Single and paired changes to a minibinder against a Selaginella SCP domain

Target, an SCP domain-containing protein from Selaginella moellendorffii: MALAVLAVGTNCATAQHIQAFLEAHNQERMQMGVPALHWDDEVAAYSLWWTNHQKDYESCAMRHSDGPYGENLFWGSPGKEWSPHDAVKSWVDEKQHFNYEGNSCAQMCGHYTQLVWRDSTKLGCATATCPNGDTLISCNYDPPGNYIGQRPF

Starting binder, 64 residues: MKYFMSLSQIQRTKDGKRVYAFSIEDDDDDDDDDEETFPYFAFDDDDAEEYEEMIRALQARLSQ

Predicted structure:
Amino acid sequence: MALAVLAVGTNCATAQHIQAFLEAHNQERMQMGVPALHWDDEVAAYSLWWTNHQKDYESCAMRHSDGPYGENLFWGSPGKEWSPHDAVKSWVDEKQHFNYEGNSCAQMCGHYTQLVWRDSTKLGCATATCPNGDTLISCNYDPPGNYIGQRPF
Amino acid sequence: MKYFMSLSQIQRTKDGKRVYAFSIEDDDDDDDDDEETFPYFAFDDDDAEEYEEMIRALQARLSQ
Repeated sequence: MALAVLAVGTNCATAQHIQAFLEAHNQERMQMGVPALHWDDEVAAYSLWWTNHQKDYESCAMRHSDGPYGENLFWGSPGKEWSPHDAVKSWVDEKQHFNYEGNSCAQMCGHYTQLVWRDSTKLGCATATCPNGDTLISCNYDPPGNYIGQRPF
Repeated sequence: MKYFMSLSQIQRTKDGKRVYAFSIEDDDDDDDDDEETFPYFAFDDDDAEEYEEMIRALQARLSQ
């Protein structure tokens, strides 16, 4: 409907980001047969707090927040508009390194295993653009995943 | 040339210890960019401050 399109220019910028993060996560989770994540405002507020903290006080430094959630981070260099899809795609691309039978990674795959972690049910993400134009994106997951010795699904 | 980086908690123990992994890739590479890139490295909470300083320096260089 045209009303939803018009709202994209004001409220839907945030709603568009929520949908993009959630759709990209849940597309992969559906393919793997795990339940969909749902957006959680408390987890999202946490992600927003951390990305703004890094933007405001640490020049978008990539550093985990040490909070109670699982956390995937993405940083993109200046000069490009990095999107939720860019971040989630980079995390899903790690699927190629995951060996399900051995529950092991040939290379880094921890973003992917958290993304598809069956017992995680809540998602919250945020994006910040720093003054020099780089982008920091954070997604947090509750309950956290990636426990050593446990399978993501 | 555009670059992106990813950082994740790749292992978590029930007593709260964590291992992190970091990677860097360029956004405009072709298939010839094979083993000369820095694919990733891992560190735990005991080494986190040192590796976080290195990551920040890399971000600054790539932001030029």

The site centered on an exposed target strand, G70 to G76. The binder's first strand ran alongside it, sharing backbone hydrogen bonds with target L73, W75 and the adjoining S77, then continued past target G110 and H111 to the loop carrying N146 and I148. The binder's second and third strands faced target D66 and M108, and its helix lay over target C60 to R63 and W75. All structures and binding outcomes here are computational predictions, not experimental measurements.

Candidate 1 combined F4W and Q59Y. Binder F4 had rested against target F74, W82 and S90, while Q59, in the helix, had hydrogen-bonded to the backbone of target C60 and M62 and leaned on A61 and W75. The calculation disfavored the pair. No reliable bound arrangement emerged, so crowding by either larger ring was only a possible explanation.

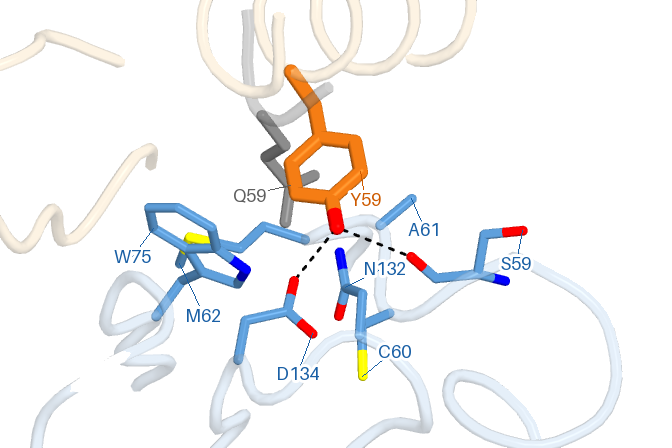
Q59Y near target C60, A61, M62 and W75, with the old side chain in gray, the new one in orange and target residues in blue. Each close-up shows one of several predicted models, with close polar atoms joined by dashes; the text follows the consensus of the predictions, so the two can differ.

Candidate 2 introduced I10W and Y40E. Binder I10, in the first strand, had touched only target G110, and Y40, in the third, had covered Q107 and M108. The modelled interface improved, and both changes entered the running best. W10 spread across target C105, G110, T113, N146 and I148, whereas E40 merely grazed Q107. The broad indole plausibly filled space that isoleucine had left open, although neither change was tested alone.

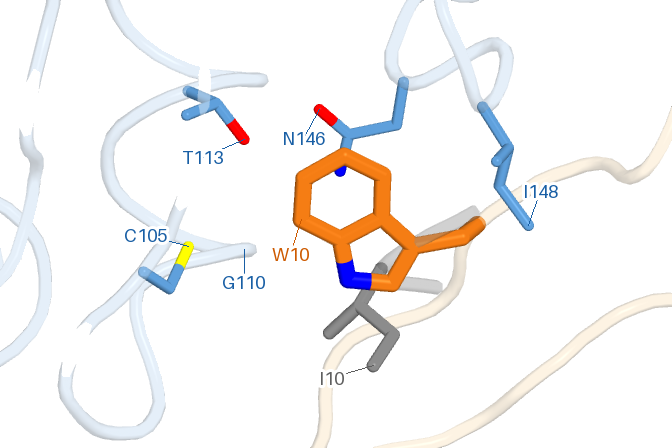
I10W among target C105, G110, T113, N146 and I148.

Candidate 3 made one change, A21E, at a second-strand alanine that lay against target M108. This design was expected to be a much stronger binder and became the running best. E21 still contacted M108, and binder E40 now did too. Hydrogen bonds also appeared from binder S8 to target H64 and from Y20 to target D66. The longer side chain may have helped seat the sheet, but it formed no salt bridge, and the contacts did not fully explain so large a gain.

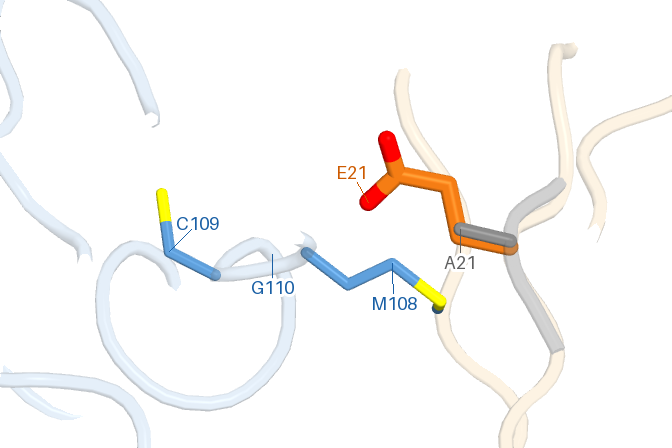
A21E beside target M108, C109 and G110.

Candidate 4 paired Q11L with Q59W. Binder Q11 had shared backbone hydrogen bonds with target N146 and I148 and touched Y147; Q59 had bonded to the target backbone at C60 and M62. The modelled interface deteriorated sharply. L11 preserved its predecessor's contacts. W59 met target S59 and W75 and bonded to D134, but gave up the backbone bonds, making it the likelier culprit.

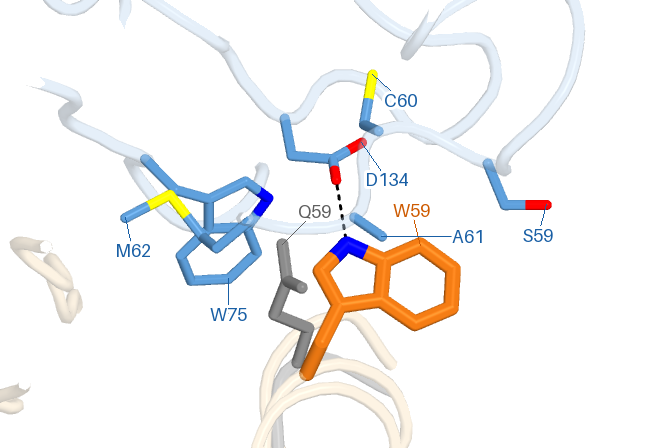
Q59W near target S59, C60, M62, W75 and D134.

Candidate 5 altered the helix with Q59L and S63I. Binder Q59 had supplied its bonds to target C60 and M62, and binder S63 had touched target P78. A weaker binder was predicted. I63 extended its reach to target W75, N132 and D134, while L59 kept only W75. Leucine's side chain cannot hydrogen-bond, and the extra nonpolar contact apparently did not replace the glutamine amide.

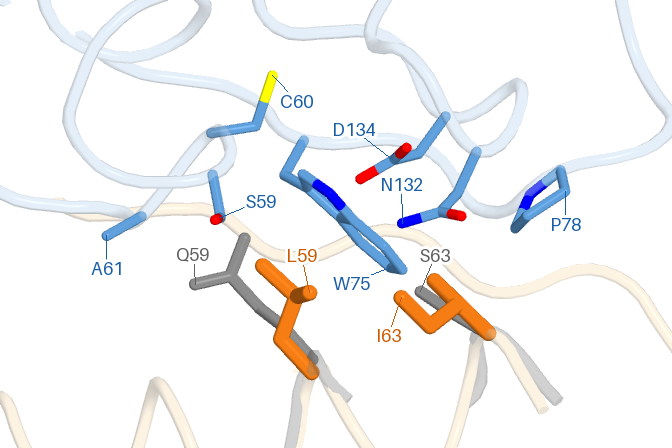
Q59L and S63I near target C60, W75, P78, N132 and D134.

Candidate 6 carried R18Q alone. Binder R18, in the second strand, had formed a salt bridge with target D66 and a hydrogen bond to the backbone of G67. The change was disfavored by the calculation. Q18 scarcely reached D66, and new hydrogen bonds from binder S6 and E21 did not compensate. This acidic spot seemed to need the length and positive charge of arginine.

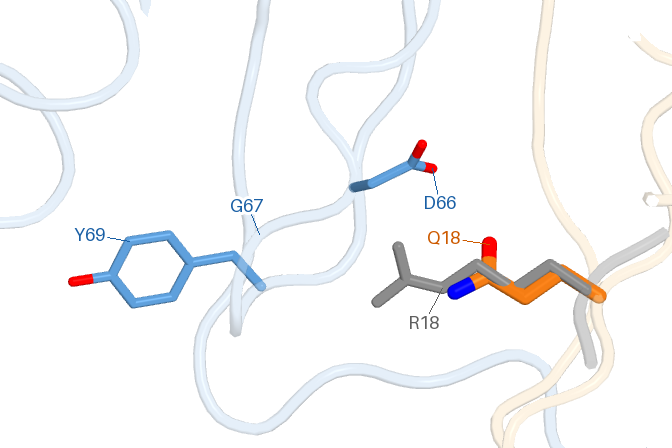
R18Q beside target D66, G67 and Y69.

Candidate 7 tried F22Y and E40N. Binder F22 had brushed target M62 and M108, and E40 had rested on M108. The modelled interface deteriorated. Y22 remained at the fringe of M108, and N40 held no lasting contact with the target. The shorter side chain at 40 may have cost some coverage of the methionine, but the two effects could not be separated.

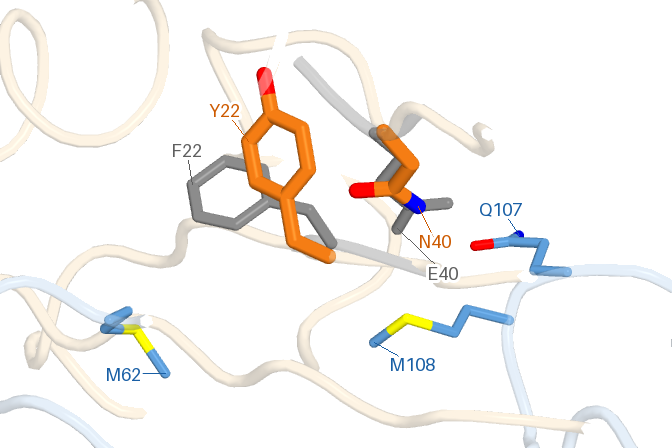
F22Y and E40N near target M62, Q107 and M108.

Candidate 8 introduced S23P in the second strand, where the serine had made only glancing contact with target M108. It was expected to be a far weaker binder, and the calculation could not place it on the target with confidence. Proline lacks a backbone NH and restricts backbone angles, so damage to the binder's own sheet was a likelier cause than lost contact.

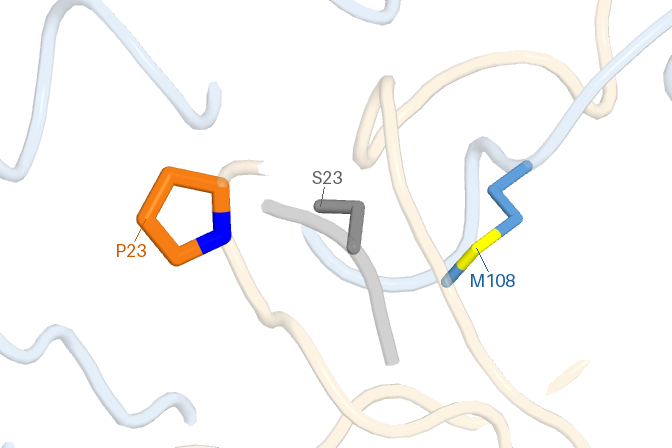
S23P near target M108, with the variant laid onto the earlier design's pose.

Candidate 9 combined Y20L and S23D. Binder Y20 had lain against target H64 and hydrogen-bonded to D66, while S23 sat at the edge of M108. The calculation strongly disfavored this pair and yielded no dependable complex. Losing the ring beside H64 could have mattered, as could adding aspartate, a poor strand former, to an already acidic binder.

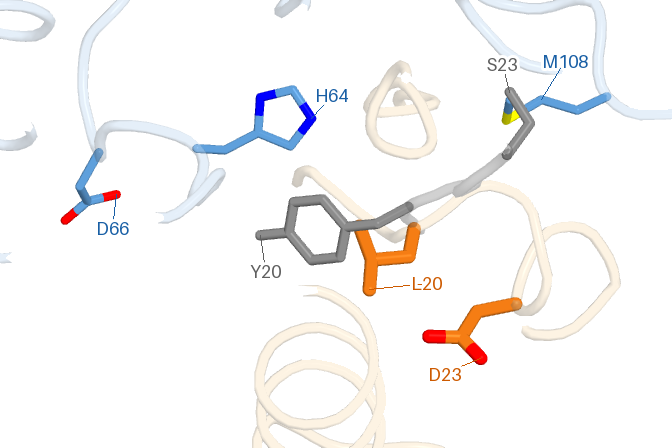
Y20L and S23D near target H64, D66 and M108.

Candidate 10 joined Y3M to Q59Y. Binder Y3 had held target S77 through backbone hydrogen bonds, and Q59 had engaged C60, A61, M62 and W75. The modelled interface became much worse. M3 kept the bonds to S77. Y59 bonded to target S59 and D134 instead of C60 and M62, and binder K2 and S63 lost contact with target P78. As with tryptophan, new partners for a bulky ring seemed a poor exchange, though Y3M may have contributed.

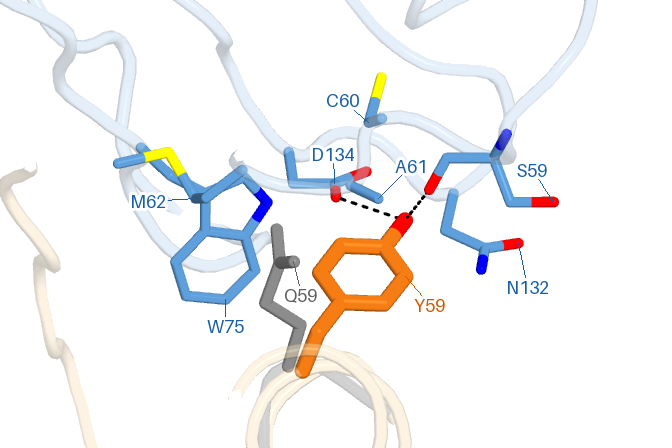
Q59Y near target S59, C60, M62, W75 and D134.

Candidate 11 made the changes R18A and F22R. Binder R18 had paired with target D66 and bonded to G67, and F22 had lightly touched M62 and M108. Predicted binding fell steeply, with no trustworthy placement of the binder. Removing the salt bridge fitted the result for R18Q, while replacing an aromatic strand residue with a charged one might also have unsettled the fold.

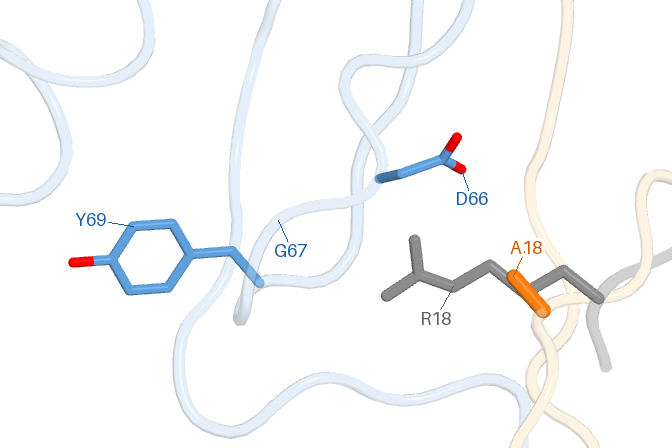
R18A beside target D66, G67 and Y69.

Candidate 12 tested R56W in the helix, where the arginine had formed a salt bridge with target E58 and touched A61. The calculation showed no clear preference, and R56 was retained. W56 lay against target A61 and R63 and hydrogen-bonded to the backbone of M62. These contacts probably offset the lost charge pair.

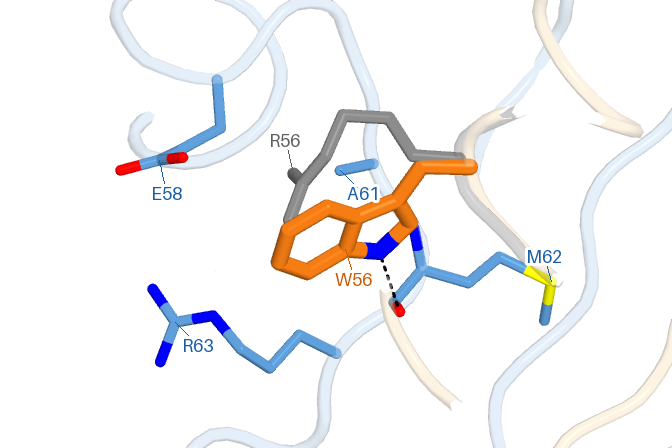
R56W near target E58, A61, M62 and R63.

Candidate 13 paired S23G with E52H. Binder S23 had skimmed target M108, and E52, in the helix, had rested against target R63 without a salt bridge. The result was expected to be a stronger binder, and both changes were carried forward. H52 kept the contact with R63 and added a hydrogen bond, while G23 stayed marginal. An unfavorable approach between binder D45 and target D66 also disappeared. The histidine offered the more visible explanation, but its contribution was not isolated.

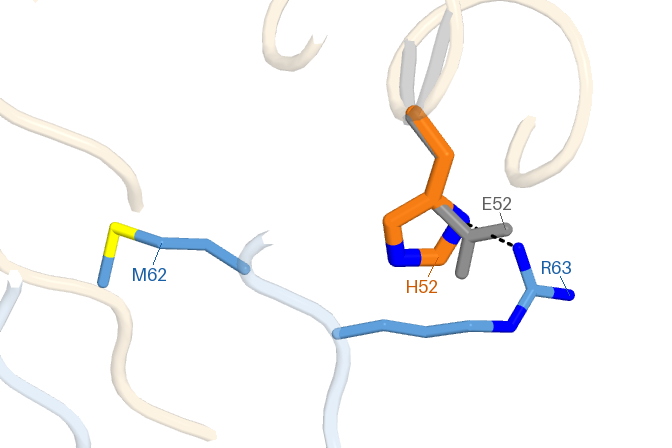
E52H beside target M62 and R63.

Candidate 14 combined M5H and D27F. Binder M5 had nestled against target M62 and W75 and paired with the W75 backbone; D27, in a loop, had formed a salt bridge with K80 and touched W82. The modelled interface deteriorated badly. The binder shifted, with H5 now facing target F74 and W82 and lacking the backbone bond. F27 touched K80 and W82 but could not pair with the lysine's charge. Disturbed strand pairing and the lost salt bridge were both plausible causes.

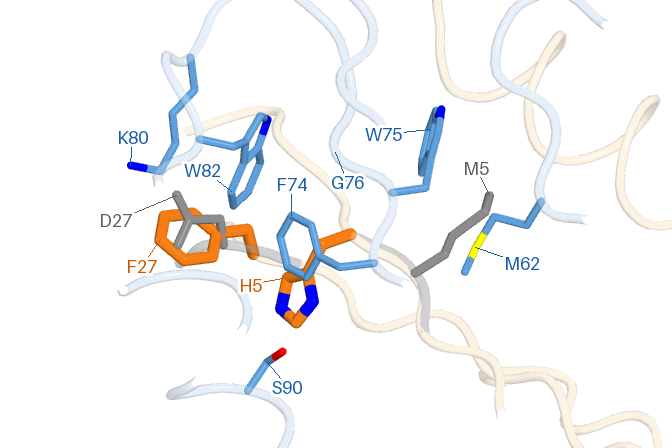
M5H and D27F near target M62, F74, W75, K80 and W82.

Candidate 15 carried M5W and Q59E. Both original residues had contacted target M62 and W75, and Q59 had also bonded to C60. The calculation heavily disfavored the combination. Like histidine, W5 ended up against target F74 and W82 and lost the backbone pairing with W75, suggesting that a rigid ring fitted poorly where flexible methionine had been. E59 retained a bond to M62 but not to C60, perhaps because a carboxylate cannot donate a hydrogen bond.

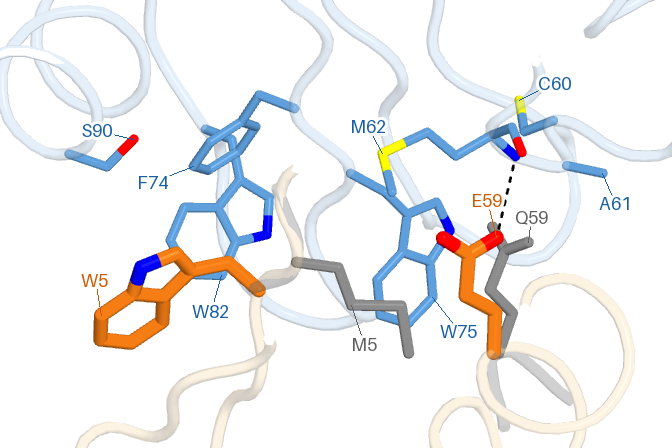
M5W and Q59E near target C60, M62, F74, W75 and W82.

Candidate 16 made the change S8A. This first-strand serine had sat against target G110 and H111, bonding to H111 through its backbone. Predicted binding was essentially unchanged, and the running best kept S8. Alanine reproduced those contacts, so the hydroxyl appeared dispensable.

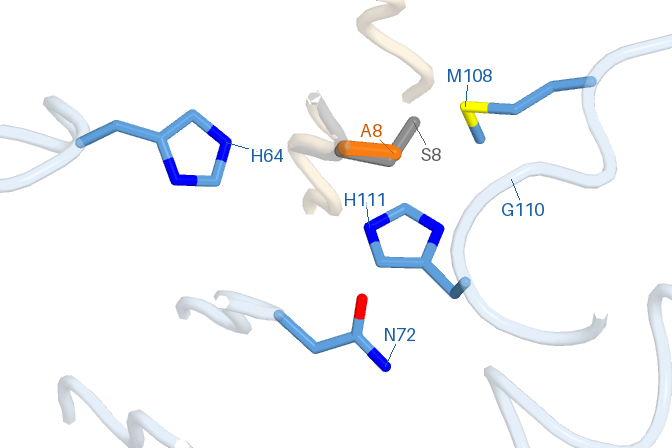
S8A near target N72, G110 and H111.

Candidate 17 introduced W10N and E40M. Binder W10 had spanned target G110, T113, N146 and I148, while E40 by then only grazed Q107 and M108. A much weaker binder was expected. N10 hydrogen-bonded to N146 and touched I148 but left G110 and T113 uncovered; M40 settled against Q107. Together with candidate 2, this pointed toward the large ring at position 10, although position 40 had changed both times.

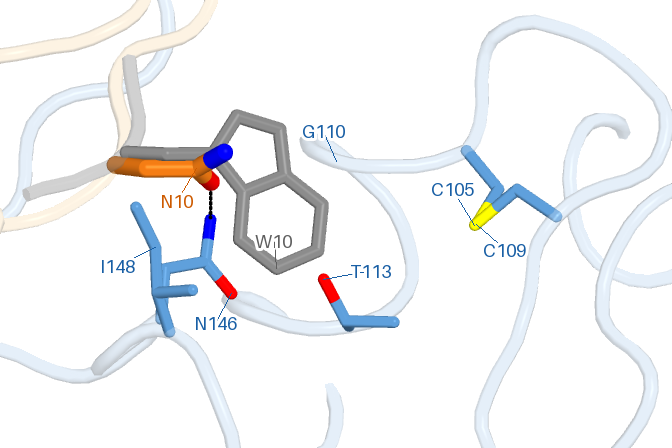
W10N among target G110, T113, N146 and I148.

Candidate 18 tested Y20F. In the running best, binder Y20 lay against target H64 and no longer bonded to D66. The modelled interface was about as good as before, and the change was not adopted. F20 kept the contact with H64, suggesting that the ring mattered more than its hydroxyl.

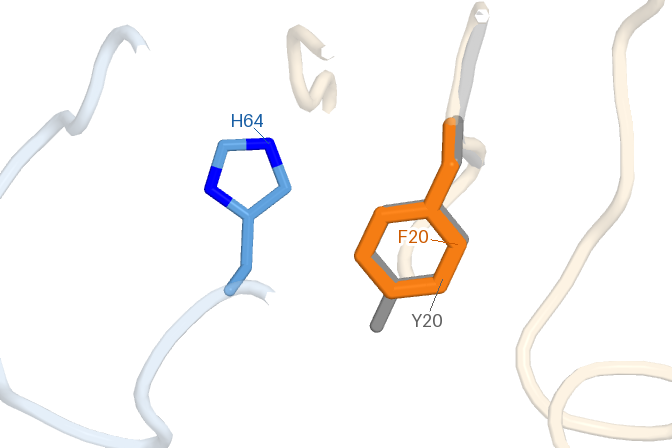
Y20F beside target H64.

The overall best was candidate 13, carrying I10W, A21E, S23G, Y40E and E52H. Its interface was predicted with confidence, and it was expected to be a far stronger binder than the starting design.

Final binder: MKYFMSLSQWQRTKDGKRVYEFGIEDDDDDDDDDEETFPEFAFDDDDAEEYHEMIRALQARLSQ

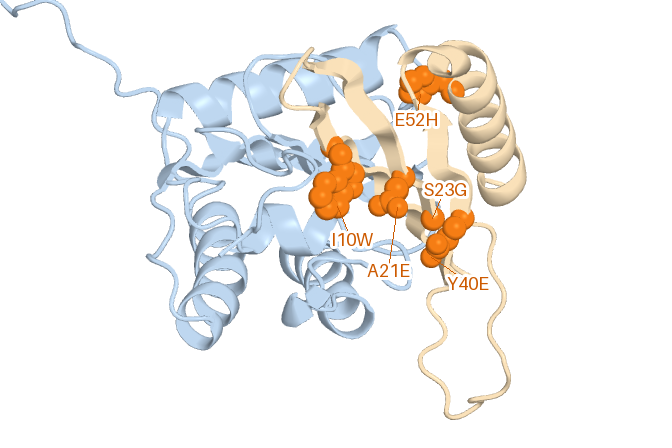
The final complex, with the target in pale blue, the binder in pale orange and side chains that differ from the start as orange spheres.

The predictions favored a binder whose first strand paired with target L73, W75 and S77 at one end and N146 and I148 at the other. Along that strand, they favored flexible methionine at binder position 5, against target M62 and W75, and broad tryptophan at 10, over target G110, T113 and I148. Serine or alanine served equally at 8.

In the second strand, the clearest single-change evidence supported glutamate at 21, beside target M108, and arginine at 18, opposite target D66. Either tyrosine or phenylalanine at 20 suited target H64. In the helix, the calculations favored glutamine at 59 for the backbone of target C60 and M62, and histidine at 52, introduced together with G23, for target R63. Position 56 accepted arginine or tryptophan.

The changes to avoid, by these predictions, were proline at 23 and removal of the arginine at 18. Rings at 5, a small polar residue at 10, and aromatic, aliphatic or acidic replacements at 59 were also disfavored, though each was seen only alongside another change. Added bulk generally did poorly when it displaced hydrogen bonds to the target's backbone.